Single-residue swaps in a minibinder against enamine/imine deaminase

A glutamate at the end of a β-strand, following a run of hydrophobic residues, marks the surface of enamine/imine deaminase considered here. All structures are predicted, and all binding outcomes are computed from them rather than measured.

Target sequence: MRMISTKHAPAAVGPYSQGVLVKDTLYVSGQIPYMPETMKPAGDDIKSQTLQSLKNVLAIVEEAGMKKENIIKCGVFLQDLGMFKDMNEVYAQFFGDHKPARFAVEVRRLPLDVLVEIDAIVVK

Starting minibinder, 81 residues: SYEERAAEVFAQVSALFTEFLSQRPDPASPVEADIIFSRFRDPRFGDGGPFEVGLEPADPADRPLAESFLRRARALLERLR

Predicted complex (target, then binder):
């Protein structure tokens, strides 16, 4: 078991790791849409935030020596499912022809009142 | 409460999906799935919000496991409606 950490994703500021690698499987913690350089949100809209959360996931995936196509599942946690279509536009553009399994869930409230959080399971 | 029941159903569906992933002989085998779930009664989606469950494994050997997951997950989500 190996803990994955990179400066190219928001630093873990609590009792968790950015990612945990067990054998060939990487578990990526939920990524809020904070820019790692500033620790502030990438924007106020769902599209900017979705893109940043996905970039943060990918940074952790790449630190583990894997690539976008190794992502087999994403969990998408939305403040409001009414934002699903706009989130999905960015998500589909980000992954292109790659289609990880996906959960999309409306939650009551996300950390720091962000609009979206994305986790992932990654297999080499 | 509805929110407590919905949280329990979401946890059960998530556990079923993890079980499906772990039971496959090749953990890297592609799976297309989209599971959409609201944990709240939302007037925009009627009673209990939208629930969609789709899963298509690329490997035909995974189909019995996928069918078991789909059947069980849909039954859980329907009880929430």
């Amino acid at each position: 078991m190996r803990m994955i950490s990179t400066k190219h994703a928001p630093a873990a500021v609590g009792p968790y790791s950015q990612g945990v690698l067990v054998k060939d499987t990487l578990y990526v913690s939920g990524q809020i849409p904070y820019m790692p350089e500033t620790m502030k949100p990438a924007g106020d809209d769902i599209k900017s935030q979705t893109l940043q959360s996905l970039k943060n996931v990918l940074a952790i995936v790449e630190e583990a020596g894997m690539k976008k196509e190794n992502i087999i599942k994403c969990g998408v946690f939305l403040q409001d499912l009414g934002m699903f279509k706009d989130m999905n536009e960015v998500y589909a553009q980000f992954f292109g022809d790659h289609k990880p399994a996906r959960f999309a869930v409306e939650v009551r409230r996300l950390p720091l009142d962000v609009l979206v959080e994305i986790d992932a399971i990654v297999v080499k | 409460s509805y929110e407590e029941r919905a949280a329990e159903v979401f946890a059960q569906v998530s556990a079923l999906f993890t079980e499906f992933l772990s039971q496959r002989p090749d953990p890297a085998s592609p799976v297309e799935a989209d599971i959409i779930f609201s944990r709240f009664r939302d007037p925009r989606f009627g009673d209990g919000g939208p629930f969609e469950v789709g899963l298509e494994p690329a490997d035909p050997a995974d189909r019995p496991l996928a069918e078991s997951f789909l059947r069980r997950a849909r039954a859980l989500l329907e009880r929430l409606r």

That glutamate is target Glu106. Each mutant carries one swap in the binder and is compared with the baseline, the best design up to that point. The first baseline is the starting design, which cannot be placed on the target reliably.

The first mutant has tyrosine in place of Asp34, in the binder's first strand. The predicted outcome is a loss of affinity. A small acid becomes a large aromatic residue, but neither version has a dependable pose, so contacts cannot explain the loss.

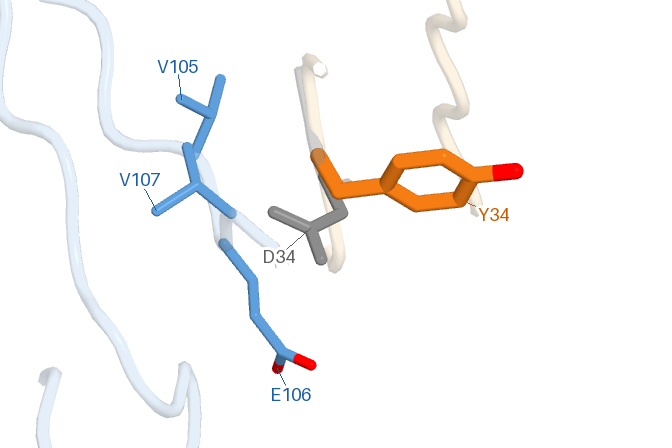
Tyrosine (orange) in place of Asp34 (gray, old binder overlaid on the new pose), with target Val105, Glu106 and Val107 in blue. These views use one predicted model apiece and draw its polar contacts as dashes; the text goes by what most predictions agree on, which may be fewer bonds.

With serine in place of Phe40, in a binder loop, affinity is expected to be lower. The swap gives up a broad hydrophobic ring for a hydroxyl, and the binder's placement stays uncertain.

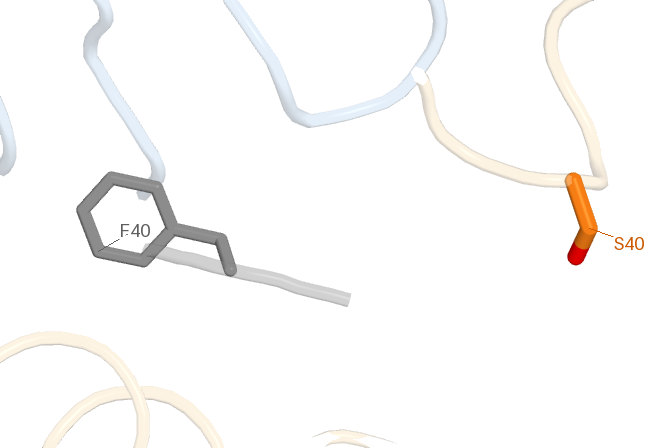
Serine in place of Phe40, old binder overlaid on the new pose, with no target residue near enough to draw.

The mutant with tryptophan in place of Val31, in the first strand, makes a weaker modelled interaction than the baseline. The indole may be too bulky, although no trustworthy complex is available to check this.

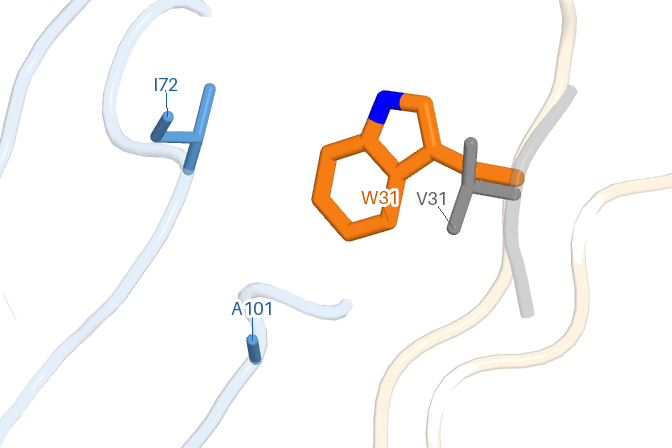
Tryptophan in place of Val31, old binder overlaid on the new pose, with target Ile72 and Ala101.

For phenylalanine in place of Ala33, in the same strand, essentially no effect on affinity is expected. The added hydrophobic surface leaves the binding mode unresolved, and alanine is retained.

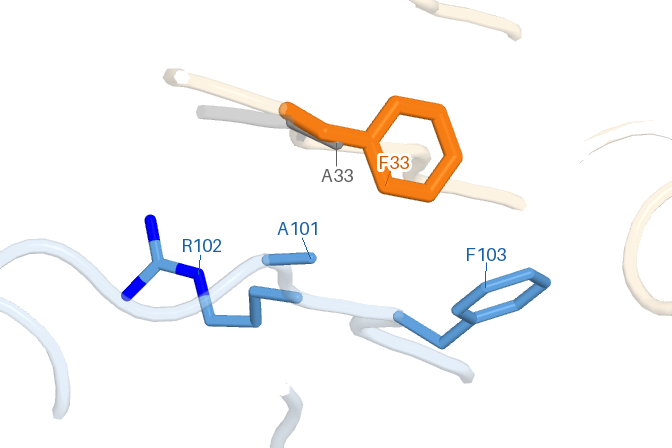
Phenylalanine in place of Ala33, with target Ala101, Arg102 and Phe103.

Tryptophan in place of Glu3, in the binder's first helix, is of interest because it is predicted to impair binding. A negative charge is removed, but without a firm pose no target partner can be assigned to it.

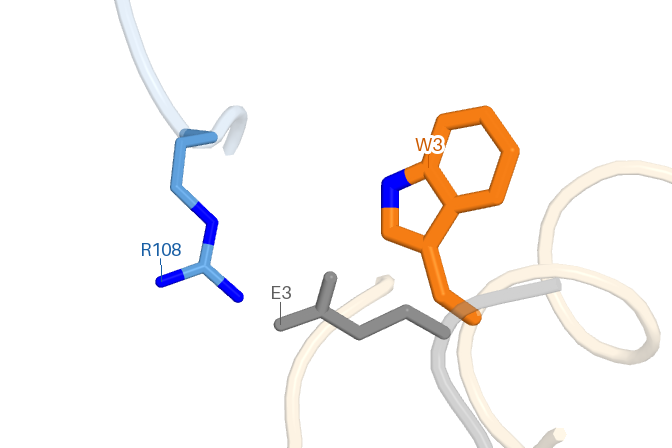
Tryptophan in place of Glu3, with target Arg108.

The mutant with glutamate in place of Phe17, also in the first helix, is dropped, as its computed binding is worse. Charge is generally costly in a hydrophobic position, a possible cause that the uncertain structures cannot confirm.

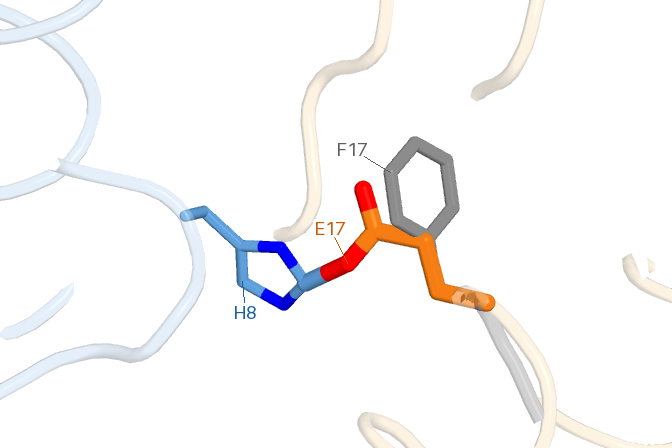
Glutamate in place of Phe17, old binder overlaid on the new pose, with target His8.

The next mutant has histidine in place of Phe37, in the first strand. The prediction is a loss of affinity. The ring becomes smaller and more polar, and its contacts are undetermined both before and after.

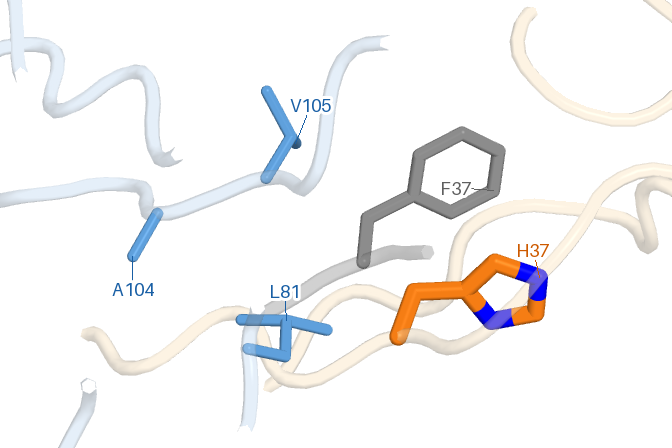
Histidine in place of Phe37, with target Leu81, Ala104 and Val105.

Once that strand carries isoleucine in place of Ala33, predicted affinity is lower. No reliable pose shows why. Because the larger phenylalanine is tolerated here, isoleucine's branched shape seems a likelier cause than size alone.

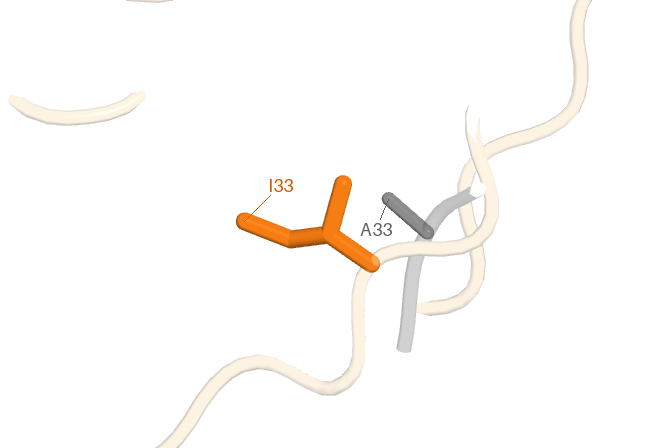
Isoleucine in place of Ala33, old binder overlaid on the new pose, with no target residue within drawing range.

With valine in place of Phe37, the modelled interaction loses strength against the baseline. The complex again remains ill defined. Valine keeps hydrophobicity and histidine keeps a ring, so the two losses suggest that this strand position needs both.

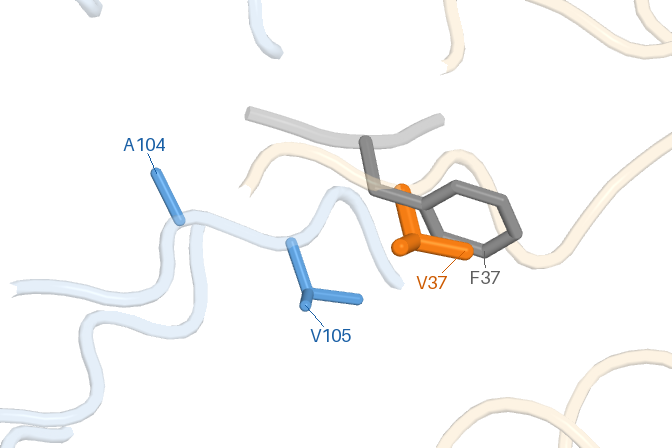
Valine in place of Phe37, with target Ala104 and Val105.

For arginine in place of Val13, in the first helix, the expected effect on affinity is detrimental. A compact nonpolar side chain becomes long and charged, with no dependable contacts to interpret. The starting design remains the baseline.

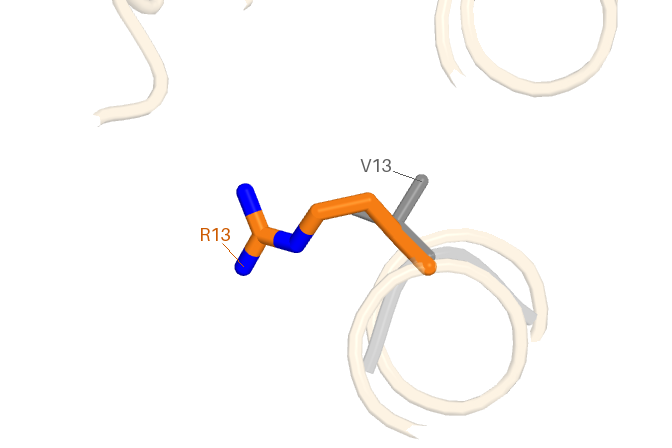
Arginine in place of Val13, old binder overlaid on the new pose, with no target residue close enough to show.

Leucine in place of Arg39, in the loop after the first strand, is of interest because it is predicted to improve binding greatly. The previously unplaced binder now adopts a well-defined pose. Leu39 rests against target Val105 and Val107, and its backbone hydrogen-bonds to that of target Glu106. The two valines probably suit a nonpolar neighbor much better than arginine, whose charge is costly to shield from water. This mutant becomes the baseline.

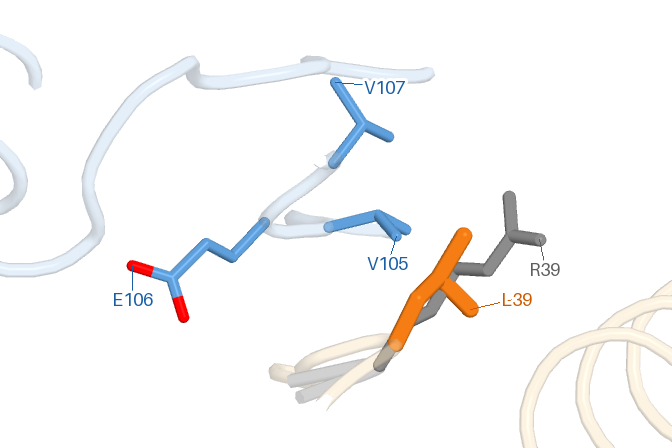
Leucine in place of Arg39, with target Val105, Glu106 and Val107.

The mutant with tryptophan in place of Glu3, now made alongside Leu39, is dropped, with far worse predicted binding. In the baseline, this helix glutamate forms a salt bridge with target Arg108. Tryptophan cannot supply that charge, and the defined pose disappears, suggesting that the ion pair helps orient the binder.

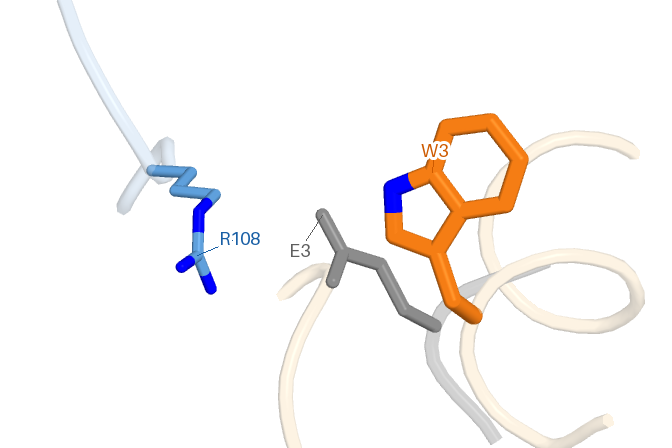
Tryptophan in place of Glu3, shown with target Arg108.

Another mutant has methionine in place of Ala28, in the loop before the first strand. The predicted outcome is a large loss of affinity. Alanine sits against target Val123, whereas the mutant has no reliable placement. There may be too little room for a long side chain.

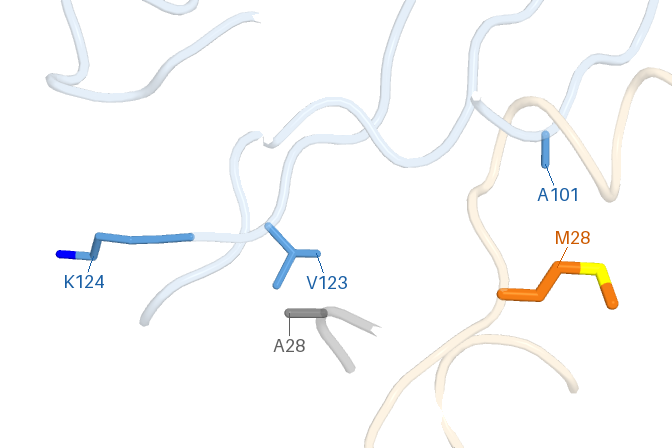
Methionine in place of Ala28, overlaid on the baseline pose, with target Ala101, Val123 and Lys124.

With leucine in place of Ala28, affinity is expected to be much lower. Alanine's contact with target Val123 again gives way to an unresolved complex. Branched and unbranched hydrophobic residues fare alike, which points to size as the likely problem.

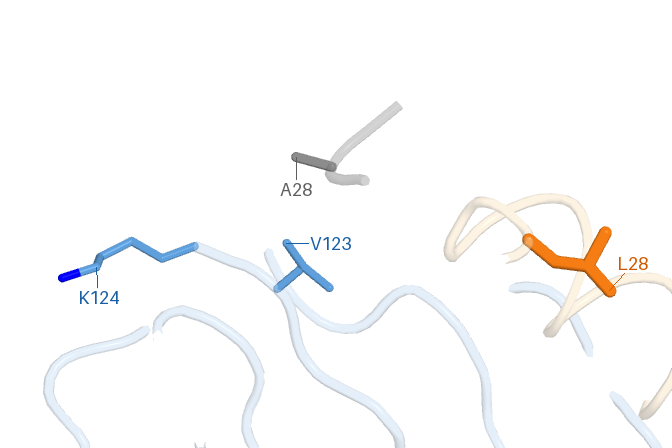
Leucine in place of Ala28, overlaid on the baseline pose, with target Val123 and Lys124.

The mutant with phenylalanine in place of Val31 makes a weaker modelled interaction than the baseline. Valine's backbone hydrogen bond with target Ala101 is replaced by packing against that residue. Elsewhere, binder Glu32 gains a salt bridge with target Lys99 and binder Asp34 meets target Arg102, while binder Pro27 loses contact with target Val123. The ring plausibly shifts this end of the strand at a cost the new contacts do not repay, consistent with the earlier tryptophan result here.

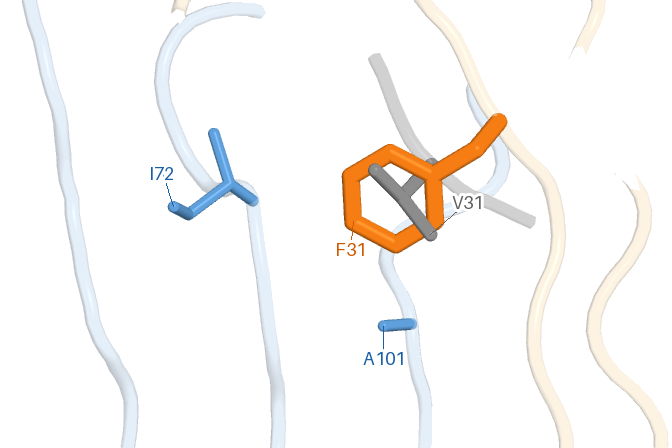
Phenylalanine in place of Val31, with target Ile72 and Ala101.

For methionine in place of Leu39, the expected effect on affinity is beneficial. Methionine keeps the contacts with target Val105 and Val107 and the backbone hydrogen bond to Glu106, and it also lies against Glu106. Its flexible, unbranched chain may follow this surface more closely. Although binder Phe10 loses contact with target Phe103, the mutant is carried forward as the baseline.

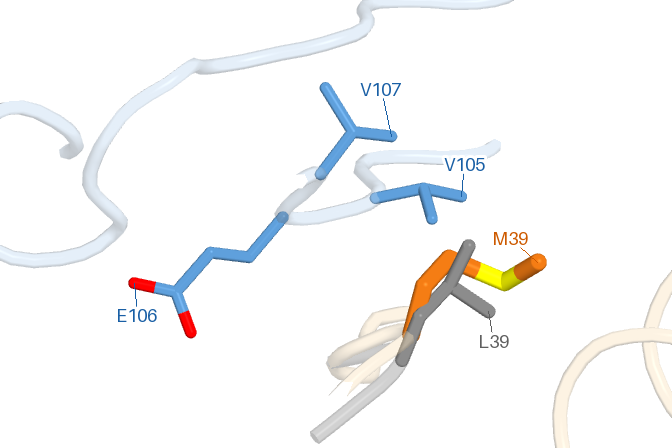
Methionine in place of Leu39, with target Val105, Glu106 and Val107.

Valine in place of Pro43, in a binder loop, is of interest because it is predicted to impair binding severely. Proline makes no consistent contact with the target, yet the mutant loses its defined pose. Direct contacts do not explain this; proline's restricted backbone may hold the neighboring loop residues in position.

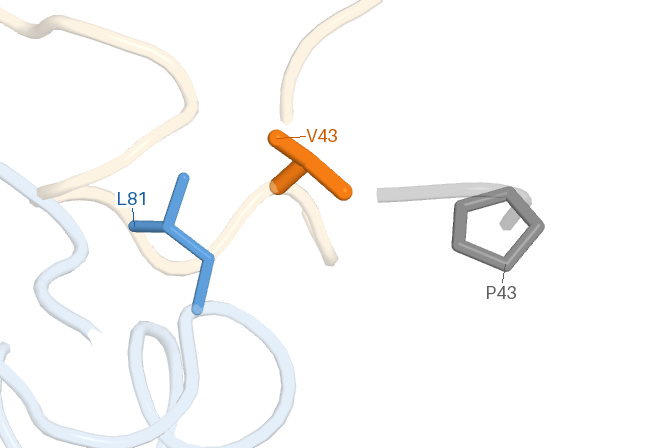
Valine in place of Pro43, overlaid on the baseline pose, with target Leu81.

The best design overall differs from the start only by methionine in place of Arg39. It has a confidently modelled interface and is predicted to bind far better.

Final sequence: SYEERAAEVFAQVSALFTEFLSQRPDPASPVEADIIFSMFRDPRFGDGGPFEVGLEPADPADRPLAESFLRRARALLERLR

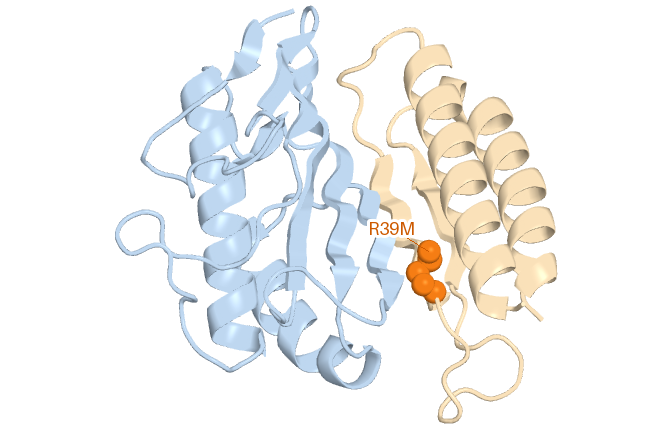
The final complex, with the target pale blue, the binder pale orange and the changed side chain, Met39, as orange spheres.

Against this target, the predictions favor a binder strand that pairs with the target's strand from Ala101 to Glu106, through backbone hydrogen bonds from binder Val31, Ala33, Ile35, Phe37 and the adjoining Met39. Position 39 does best with a nonpolar side chain against target Val105 and Val107, with methionine ahead of leucine and both far ahead of arginine. Position 37 prefers phenylalanine, which also meets target Val105.

Hydrophobic side chains surround this pairing in the model. Binder Phe10, Val13, Phe17 and Leu21 together cover target Ile72, Phe77, Ala101, Phe103 and Val105. Binder Ile36, Phe45 and Pro50 gather around target Leu81, and binder Phe40 lies along target Glu106 to Arg108. Salt bridges join binder Glu3 to target Arg108, binder Asp34 to target Arg102, and binder Arg44 to target Asp80 and Glu106. Several of these positions are untested by any swap.

The predictions favor keeping the acids at binder positions 3 and 34, alanine at 28 and proline at 43. They disfavor charged or polar replacements at 13, 17, 37 and 40, aromatic bulk at 31, isoleucine at 33 and arginine at 39.